# Designing a minibinder against a DUF6933 domain-containing protein

The target is a bacterial DUF6933 domain-containing protein.

Target sequence: MIIRLSKKMAVKIKENSLSQMEPASDPILDWHAHLFTHNRVQYVMVSHSTTLFSIFFHGQGVTDFNAFFKRMTSMLSQVCTDLGIGDFYEKAVAPNTGSVQLAKAQDKKIIGSMNDNINQAKWLLEDGDLSPYDLNFKVNKNLLSMLKYDSPEERFLALAGKPVLRLWVNKEKV

Starting binder: DEEFKKRLKEFKEEYKKLPKNTTNKEELEKFQEFMHEVKKKLKVVEKEGSEELRQEYRKLLDKMQKQLFKLYRRLFRLKKRR

Predicted complex (target, then binder):
């Protein structure tokens, strides 16, 4: 598994001597991680490199790789379970969590898209009603030009072999 | 193609009526819901429509997506700490 750290994320977990790496041969094993702050609270965003499917968690206490990776895998497992793809996580992701390489984040299109989604995330967090967990079910529904106007959730579920039901179209059945 | 062309004109007219300089969460959610309606039609046009129509639907979605994220970026910058 390759996790590509932004400069801010690398400094946060004390991993400052990172180099670039080629894409992972299995696209499910290639991820980007970024750090952001909103209202003096630190958050970590981890995005799948090819689908831009993202997870969010609090950055407080995330000061080394073990703390980072434990929260990342815990959140990703929980989100996959809630999306009905827990079996996909156990088969395709979990077996590869014992072999992790850290790399420098280098793809400007992915970083730019992550920053755009962070702006929405900050807007959603503004009133204090939502947790980082709740962001995973709103941010991943954005239609992105980079994905030919599919959402990250649609692309990630398709990678897991699951169709996505669009919540905004269910009213046509009434 | 004439049916798809008519629907595209309707989407463009509906887009003109949407608030494009708003901080209201409900209006931004309606904007996003409208984008999903256009995307739903684009999927049909990609299978059954001409390449010209596909490009026009994609251009409309691109314009809306750029505007939506521009609004998110602007809203955040205006909320600097007091």

All structures here are modeled, and every verdict on binding is a prediction drawn from the modeled interface, not a measurement.

## The faces of helices 2 and 3

Round 1 tests His36Tyr + Tyr72Ile. In binder helix 2, His36 hydrogen-bonds to the backbone of target Lys141 and rests on target Leu143. In helix 3, Tyr72 lies against target Asn119, Gln120 and Trp123. Relative to the incumbent, here the starting design, the variant is predicted to bind far worse. No reliable complex emerges. Isoleucine may be too short to replace the ring, but the pairing obscures the cause.

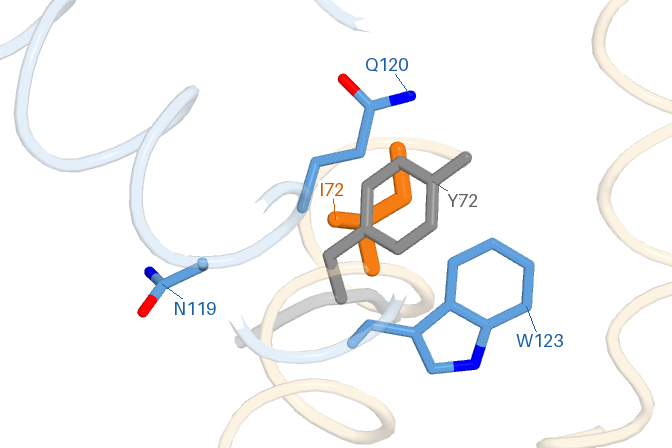
Tyr72Ile, laid onto the earlier design's pose, near target Asn119, Gln120 and Trp123, with the old side chain gray, the new one orange and target residues blue. The close-ups each come from a single predicted structure, whose polar contacts are dashed; some don't hold up in repeat predictions, and the text doesn't count them.

Round 2 tries Gln32Ile + Tyr72Leu, changing the same tyrosine and a helix 2 glutamine that hydrogen-bonds to target Asn142. The pair is predicted to weaken the association greatly. Again the binder cannot be placed with confidence. Neither new side chain can hydrogen-bond, and leucine lacks a flat aromatic face, so either change could be responsible.

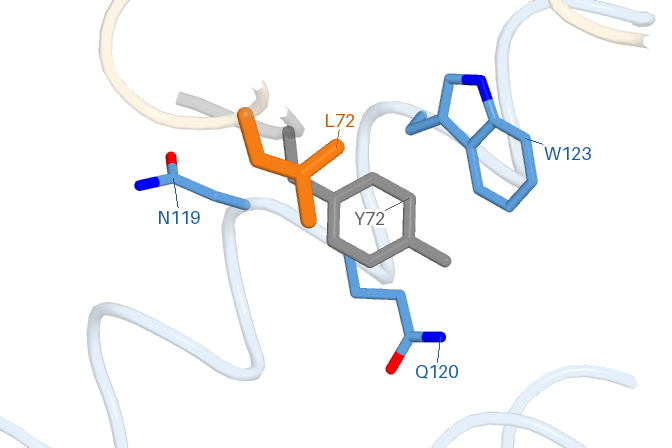
Tyr72Leu beside target Asn119, Gln120 and Trp123.

Round 3 makes Lys25Ile + Leu28Asn in helix 2. Both original residues lean on target Trp123, and Lys25 forms a salt bridge with target Asp127. The predicted effect on binding is strongly negative. The binding mode is unresolved, but isoleucine cannot keep the salt bridge, and asparagine may cover the tryptophan poorly.

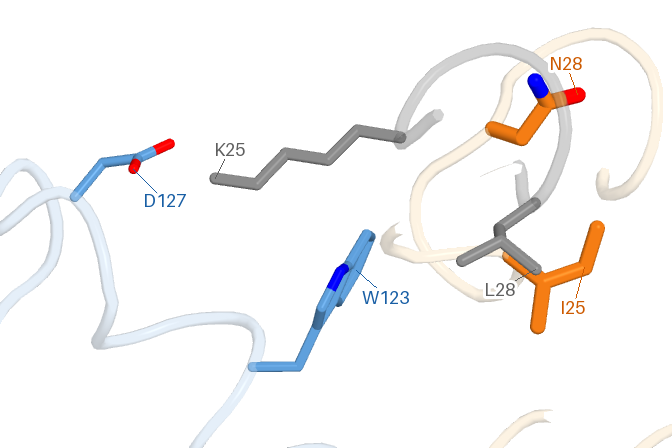
Lys25Ile + Leu28Asn, laid onto the earlier design's pose, near target Trp123 and Asp127.

Round 4 combines His36Tyr + Leu75Asn, replacing the histidine at target Lys141 and Leu143 and a helix 3 leucine that touches target Trp123. This variant is predicted to bind better and becomes the incumbent. Tyr36 keeps the histidine's contacts, while Asn75 only grazes the tryptophan. Binder Gln65 also settles against target Leu144 and hydrogen-bonds to the backbone of target Ser145. The gain may reflect better seating of helix 3, though neither mutation can claim it alone. Since Tyr36 is tolerated here, Tyr72Ile becomes the likelier cause of the loss in round 1.

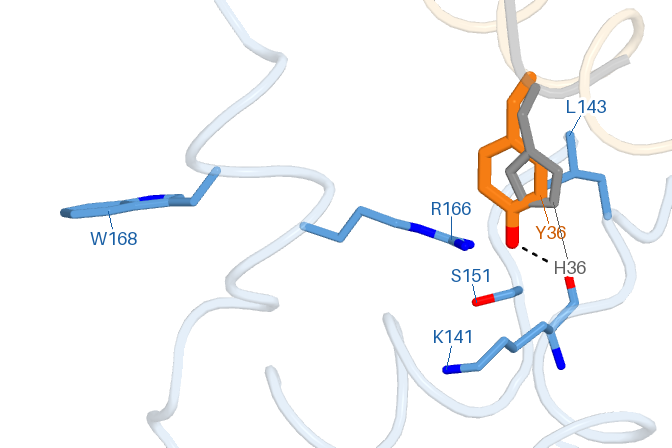
His36Tyr among target Lys141, Leu143, Ser151, Arg166 and Trp168.

Round 5 introduces Tyr36Gln + Lys39His. Both helix 2 residues rest on target Leu143, with Tyr36 bonding to the backbone of target Lys141 and Lys39 forming salt bridges to target Asp150 and Glu154. The modeled association is much weaker, with no dependable pose. Histidine is shorter than lysine and mostly uncharged, so it probably serves the acidic patch poorly. Losing the ring at 36 may add to the cost.

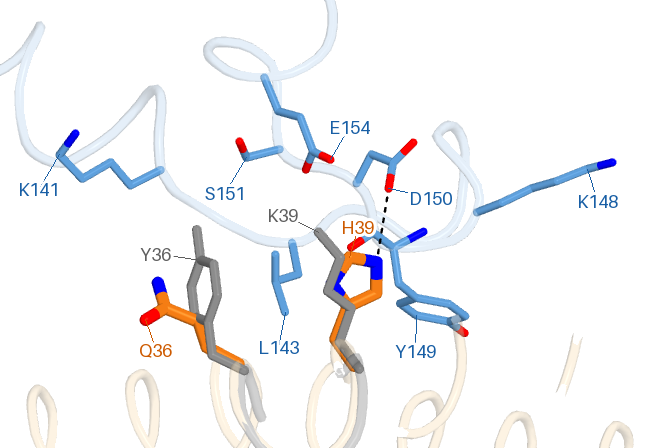
Tyr36Gln + Lys39His near target Lys141, Leu143, Tyr149, Asp150 and Glu154.

## Along helix 3

Round 6 tests Lys80Arg, at a binder position with no persistent target contact. The predicted effect is about neutral, and the incumbent stays. Arg80 hydrogen-bonds to target Asn39, but a bond at this exposed edge may do little more than replace one to water.

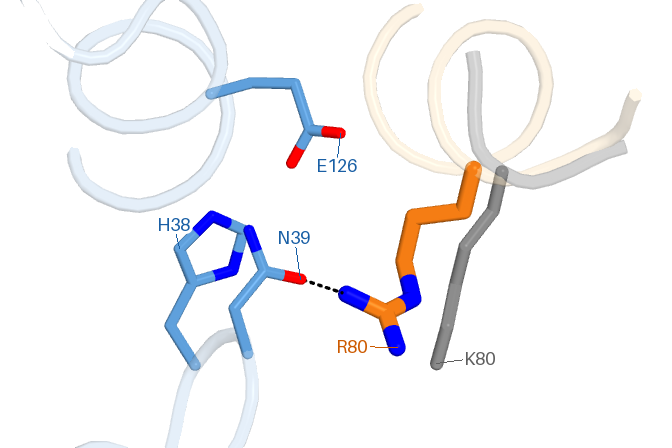
Lys80Arg near target His38, Asn39 and Glu126.

Round 7 pairs Asp62Ala + Phe69Met. Binder Asp62 hydrogen-bonds to target Tyr149, while Phe69 sits against target Asp116, Asn142 and Leu144. The variant is expected to bind worse than the incumbent. Ala62 hardly reaches the tyrosine, Met69 retains only target Asp116, and binder Gln65 loses its hold on target Leu144 and Ser145. A new salt bridge from binder Arg73 to target Asp116 apparently cannot offset these losses.

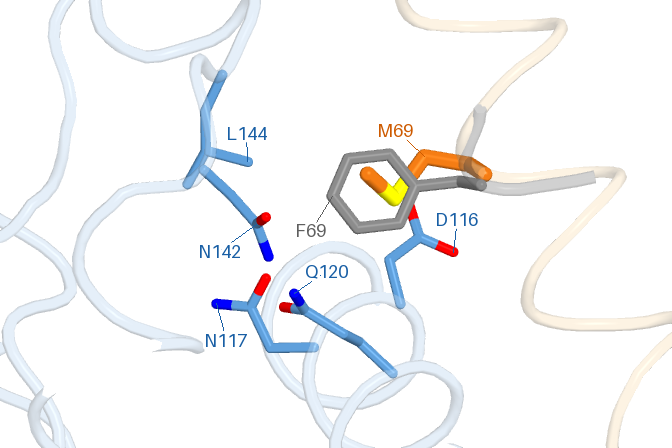
Phe69Met among target Asp116, Asn117, Gln120, Asn142 and Leu144.

Round 8 makes Lys79Gly, removing a side chain that lies on target Glu126 and forms a salt bridge with target Asp127. The predicted association is essentially unaltered, so lysine stays. Glycine scarcely touches the glutamate, which suggests that these peripheral contacts contribute little.

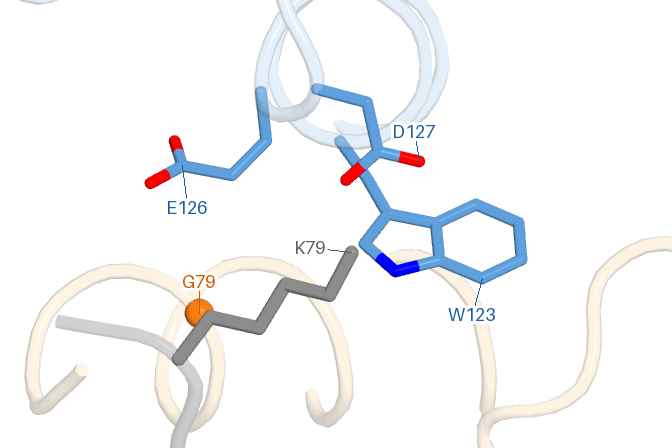
Lys79Gly near target Trp123, Glu126 and Asp127.

Round 9 tries Asn75Ala, where the asparagine just brushes target Trp123. The predicted effect is negative. Ala75 does sit against the tryptophan, so the contacts do not explain why it fares worse.

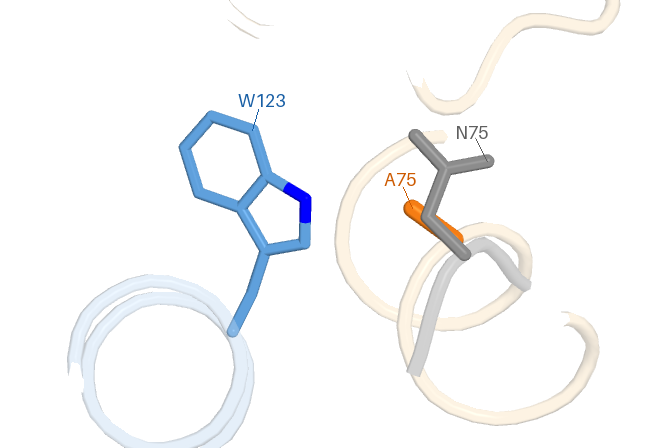
Asn75Ala beside target Trp123.

Round 10 tests Leu42Ser + Tyr72Met. Leu42, in helix 2, has slight contact with target Tyr149. Tyr72 now hydrogen-bonds to target Gln120 and lies against both it and target Trp123. The variant is predicted to bind far worse, and its placement is uncertain. Isoleucine, leucine and methionine at 72 all accompany large losses, suggesting a need for tyrosine's ring or hydroxyl, although each comes with a second mutation.

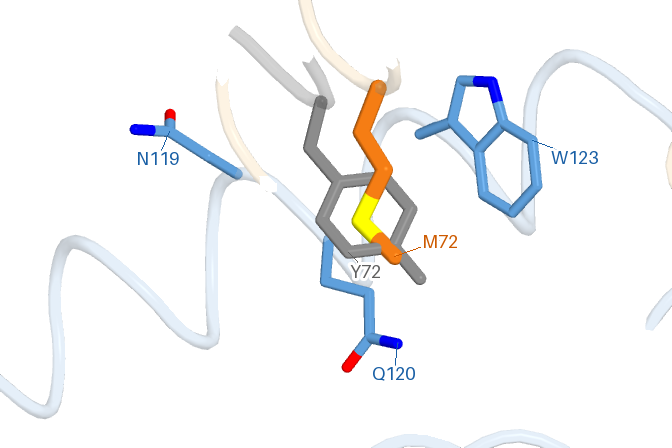
Tyr72Met beside target Asn119, Gln120 and Trp123.

Round 11 combines Phe69Met + Lys79Leu. The phenylalanine spans target Asp116, Asn142 and Leu144, and the lysine meets target Glu126 and Asp127. The pair is predicted to weaken the association sharply. Met69 again keeps only target Asp116, and binder Gln65 again slips off target Leu144. Leu79 touches the glutamate but forms no salt bridge. Because glycine is tolerated at 79, the missing ring at 69 is the likelier cause, though leucine beside acidic residues could carry its own penalty.

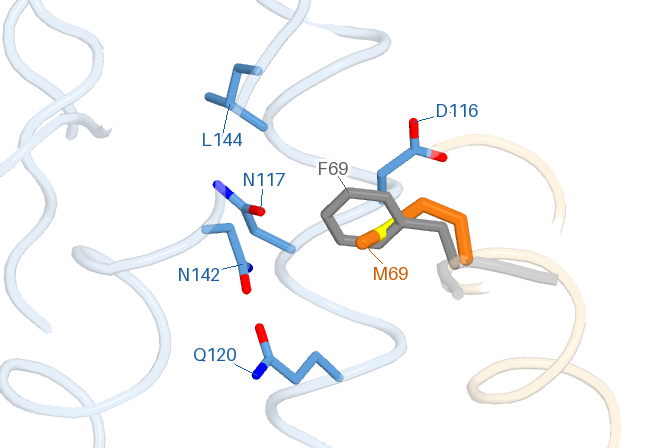
Phe69Met near target Asp116, Asn117, Gln120, Asn142 and Leu144.

## The middle of helix 2

Round 12 makes Lys40Arg, at a position with no lasting target contact in the incumbent. The predicted effect is roughly neutral, and the mutation is not kept. Arg40 reaches target Leu167, presumably too peripheral a contact to matter.

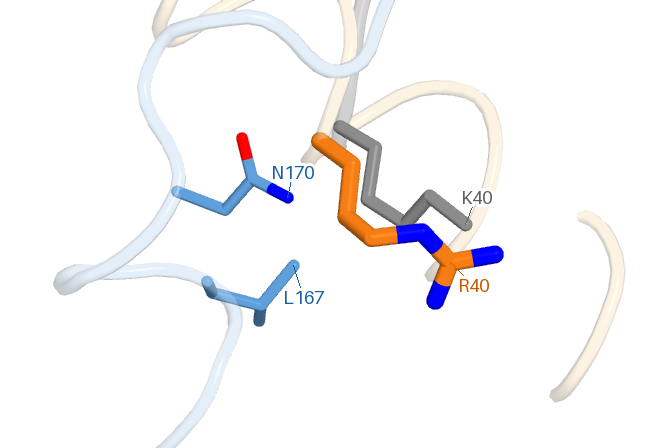
Lys40Arg near target Leu167 and Asn170.

Round 13 tries Gln32Asp + Tyr36Phe, changing the residues that hydrogen-bond to target Asn142 and the backbone of target Lys141. The variant is expected to bind far worse. No trustworthy complex is found. Aspartate is shorter than glutamine and charged, and phenylalanine lacks the hydroxyl, so both bonds to this target loop are plausibly lost.

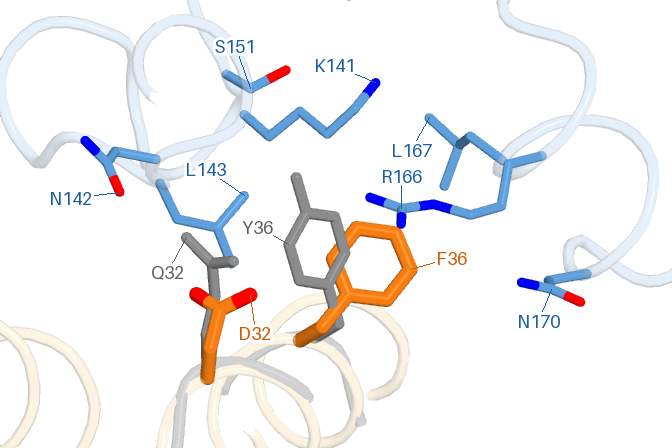
Gln32Asp + Tyr36Phe, laid onto the earlier design's pose, near target Lys141, Asn142 and Leu143.

## Around target Ser145 and Trp123

Round 14 introduces Thr23Phe + Gln65Glu. Thr23, in a binder loop, skims target Trp123. Gln65, in helix 3, rests on target Leu144 and hydrogen-bonds to the backbone of target Ser145. The pair is predicted to strengthen the association and becomes the incumbent. Glu65 keeps those contacts, fits against the serine and also bonds to its side chain. Phe23 remains marginal, while binder Lys25 gains a salt bridge with target Asp129. A carboxylate is well suited to accepting bonds from a backbone amide and a hydroxyl, so Glu65 is a plausible source of the gain, but it is not tested alone.

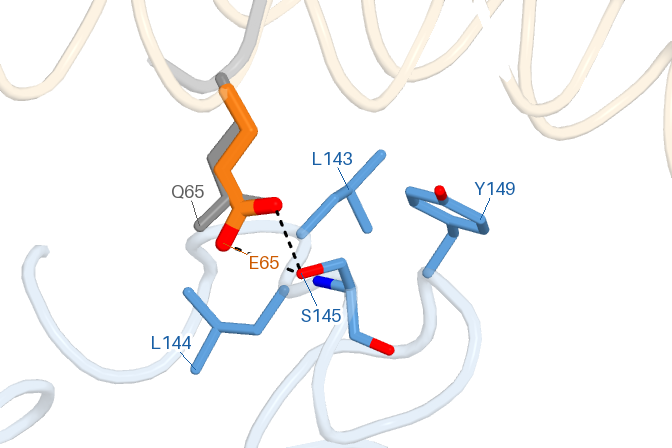
Gln65Glu among target Leu143, Leu144, Ser145 and Tyr149.

Round 15 tests Leu28Trp + Glu65Phe, replacing the leucine on target Trp123 and the glutamate at target Leu144 and Ser145. The predicted effect is strongly negative. The binder shifts, with Trp28 still on target Trp123 but Phe65 now against target Leu143 and Tyr149, its predecessor's hydrogen bonds gone. Binder Lys25 and Tyr72 gain bonds to the target backbone. However, the salt bridges from binder Lys25 to target Asp129 and binder Lys43 to target Asp150 disappear, and binder Lys39 leaves target Leu143. The bulky rings may force a poorer fit.

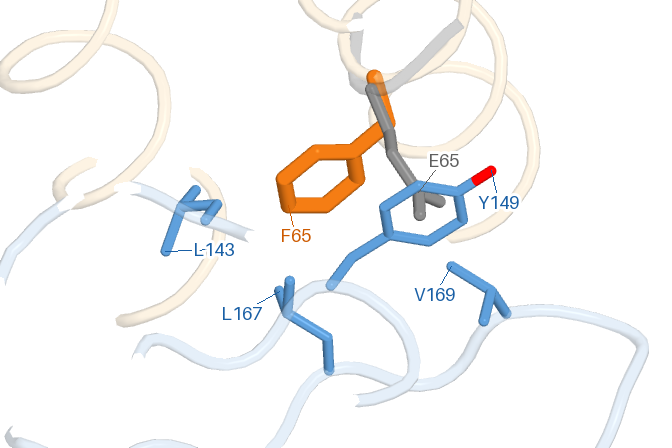
Glu65Phe, with the old binder laid onto the new pose, near target Leu143, Tyr149, Leu167 and Val169.

Round 16 makes Leu28Gln alone, again changing the leucine on target Trp123. The variant is predicted to bind better and becomes the incumbent. Gln28 still lies on the tryptophan, so the contacts offer no clear explanation. Glutamine, longer than the asparagine of round 3, may cover the ring while presenting a polar tip to water.

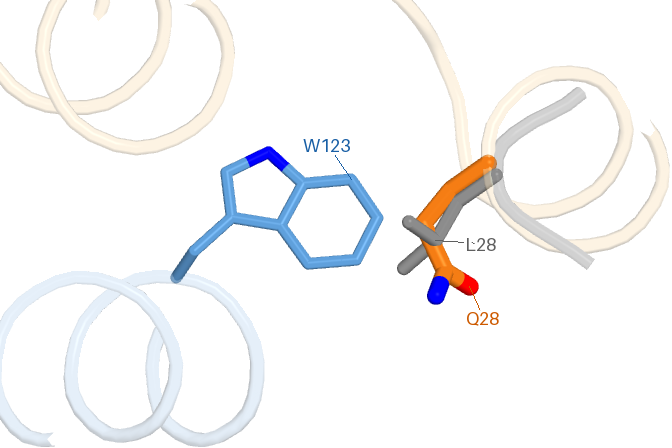
Leu28Gln beside target Trp123.

## What the target wants from a binder

The best design carries Thr23Phe + Leu28Gln + His36Tyr + Gln65Glu + Leu75Asn. It is predicted to bind far better than the starting design, with a confidently modeled interface.

Final binder: DEEFKKRLKEFKEEYKKLPKNTFNKEEQEKFQEFMYEVKKKLKVVEKEGSEELRQEYRKLLDKMEKQLFKLYRRNFRLKKRR

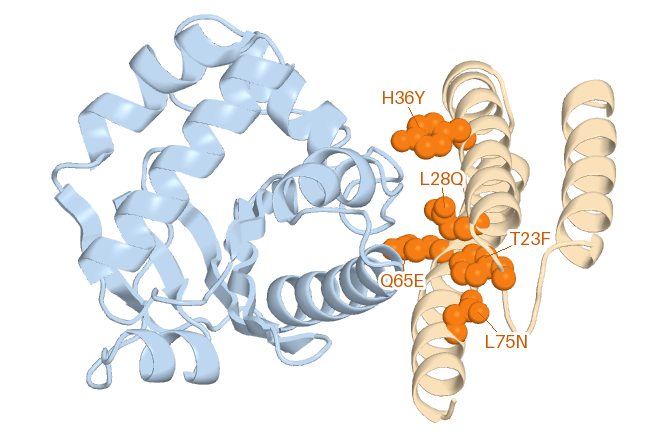
The whole final complex, with the target pale blue, the binder pale orange and side chains that differ from the start shown as orange spheres.

The predictions favor keeping aromatic residues on binder helix 3: Tyr72 against target Gln120 and Trp123, and Phe69 across target Asp116, Asn142 and Leu144. They also favor hydrogen-bonding side chains along the target's loop, with binder Tyr36 at the Lys141 backbone, binder Gln32 at Asn142 and binder Glu65 at Ser145. Long, positive side chains appear to suit the acidic patches, with binder Lys39 at target Asp150 and Glu154, and binder Lys25 at target Asp127 and Asp129. Most of this evidence comes from paired mutations, so individual contributions remain uncertain.

Single mutations suggest that the surroundings of target Trp123 need not be wholly hydrophobic: the models prefer glutamine to leucine at binder position 28, and asparagine to alanine at 75. The changes tested singly at binder positions 40, 79 and 80 make little predicted difference. The predictions argue against aliphatic replacements for the rings at 69 and 72, against giving up the central hydrogen bonds and salt bridges, and against placing bulky aromatics at 28 and 65 together.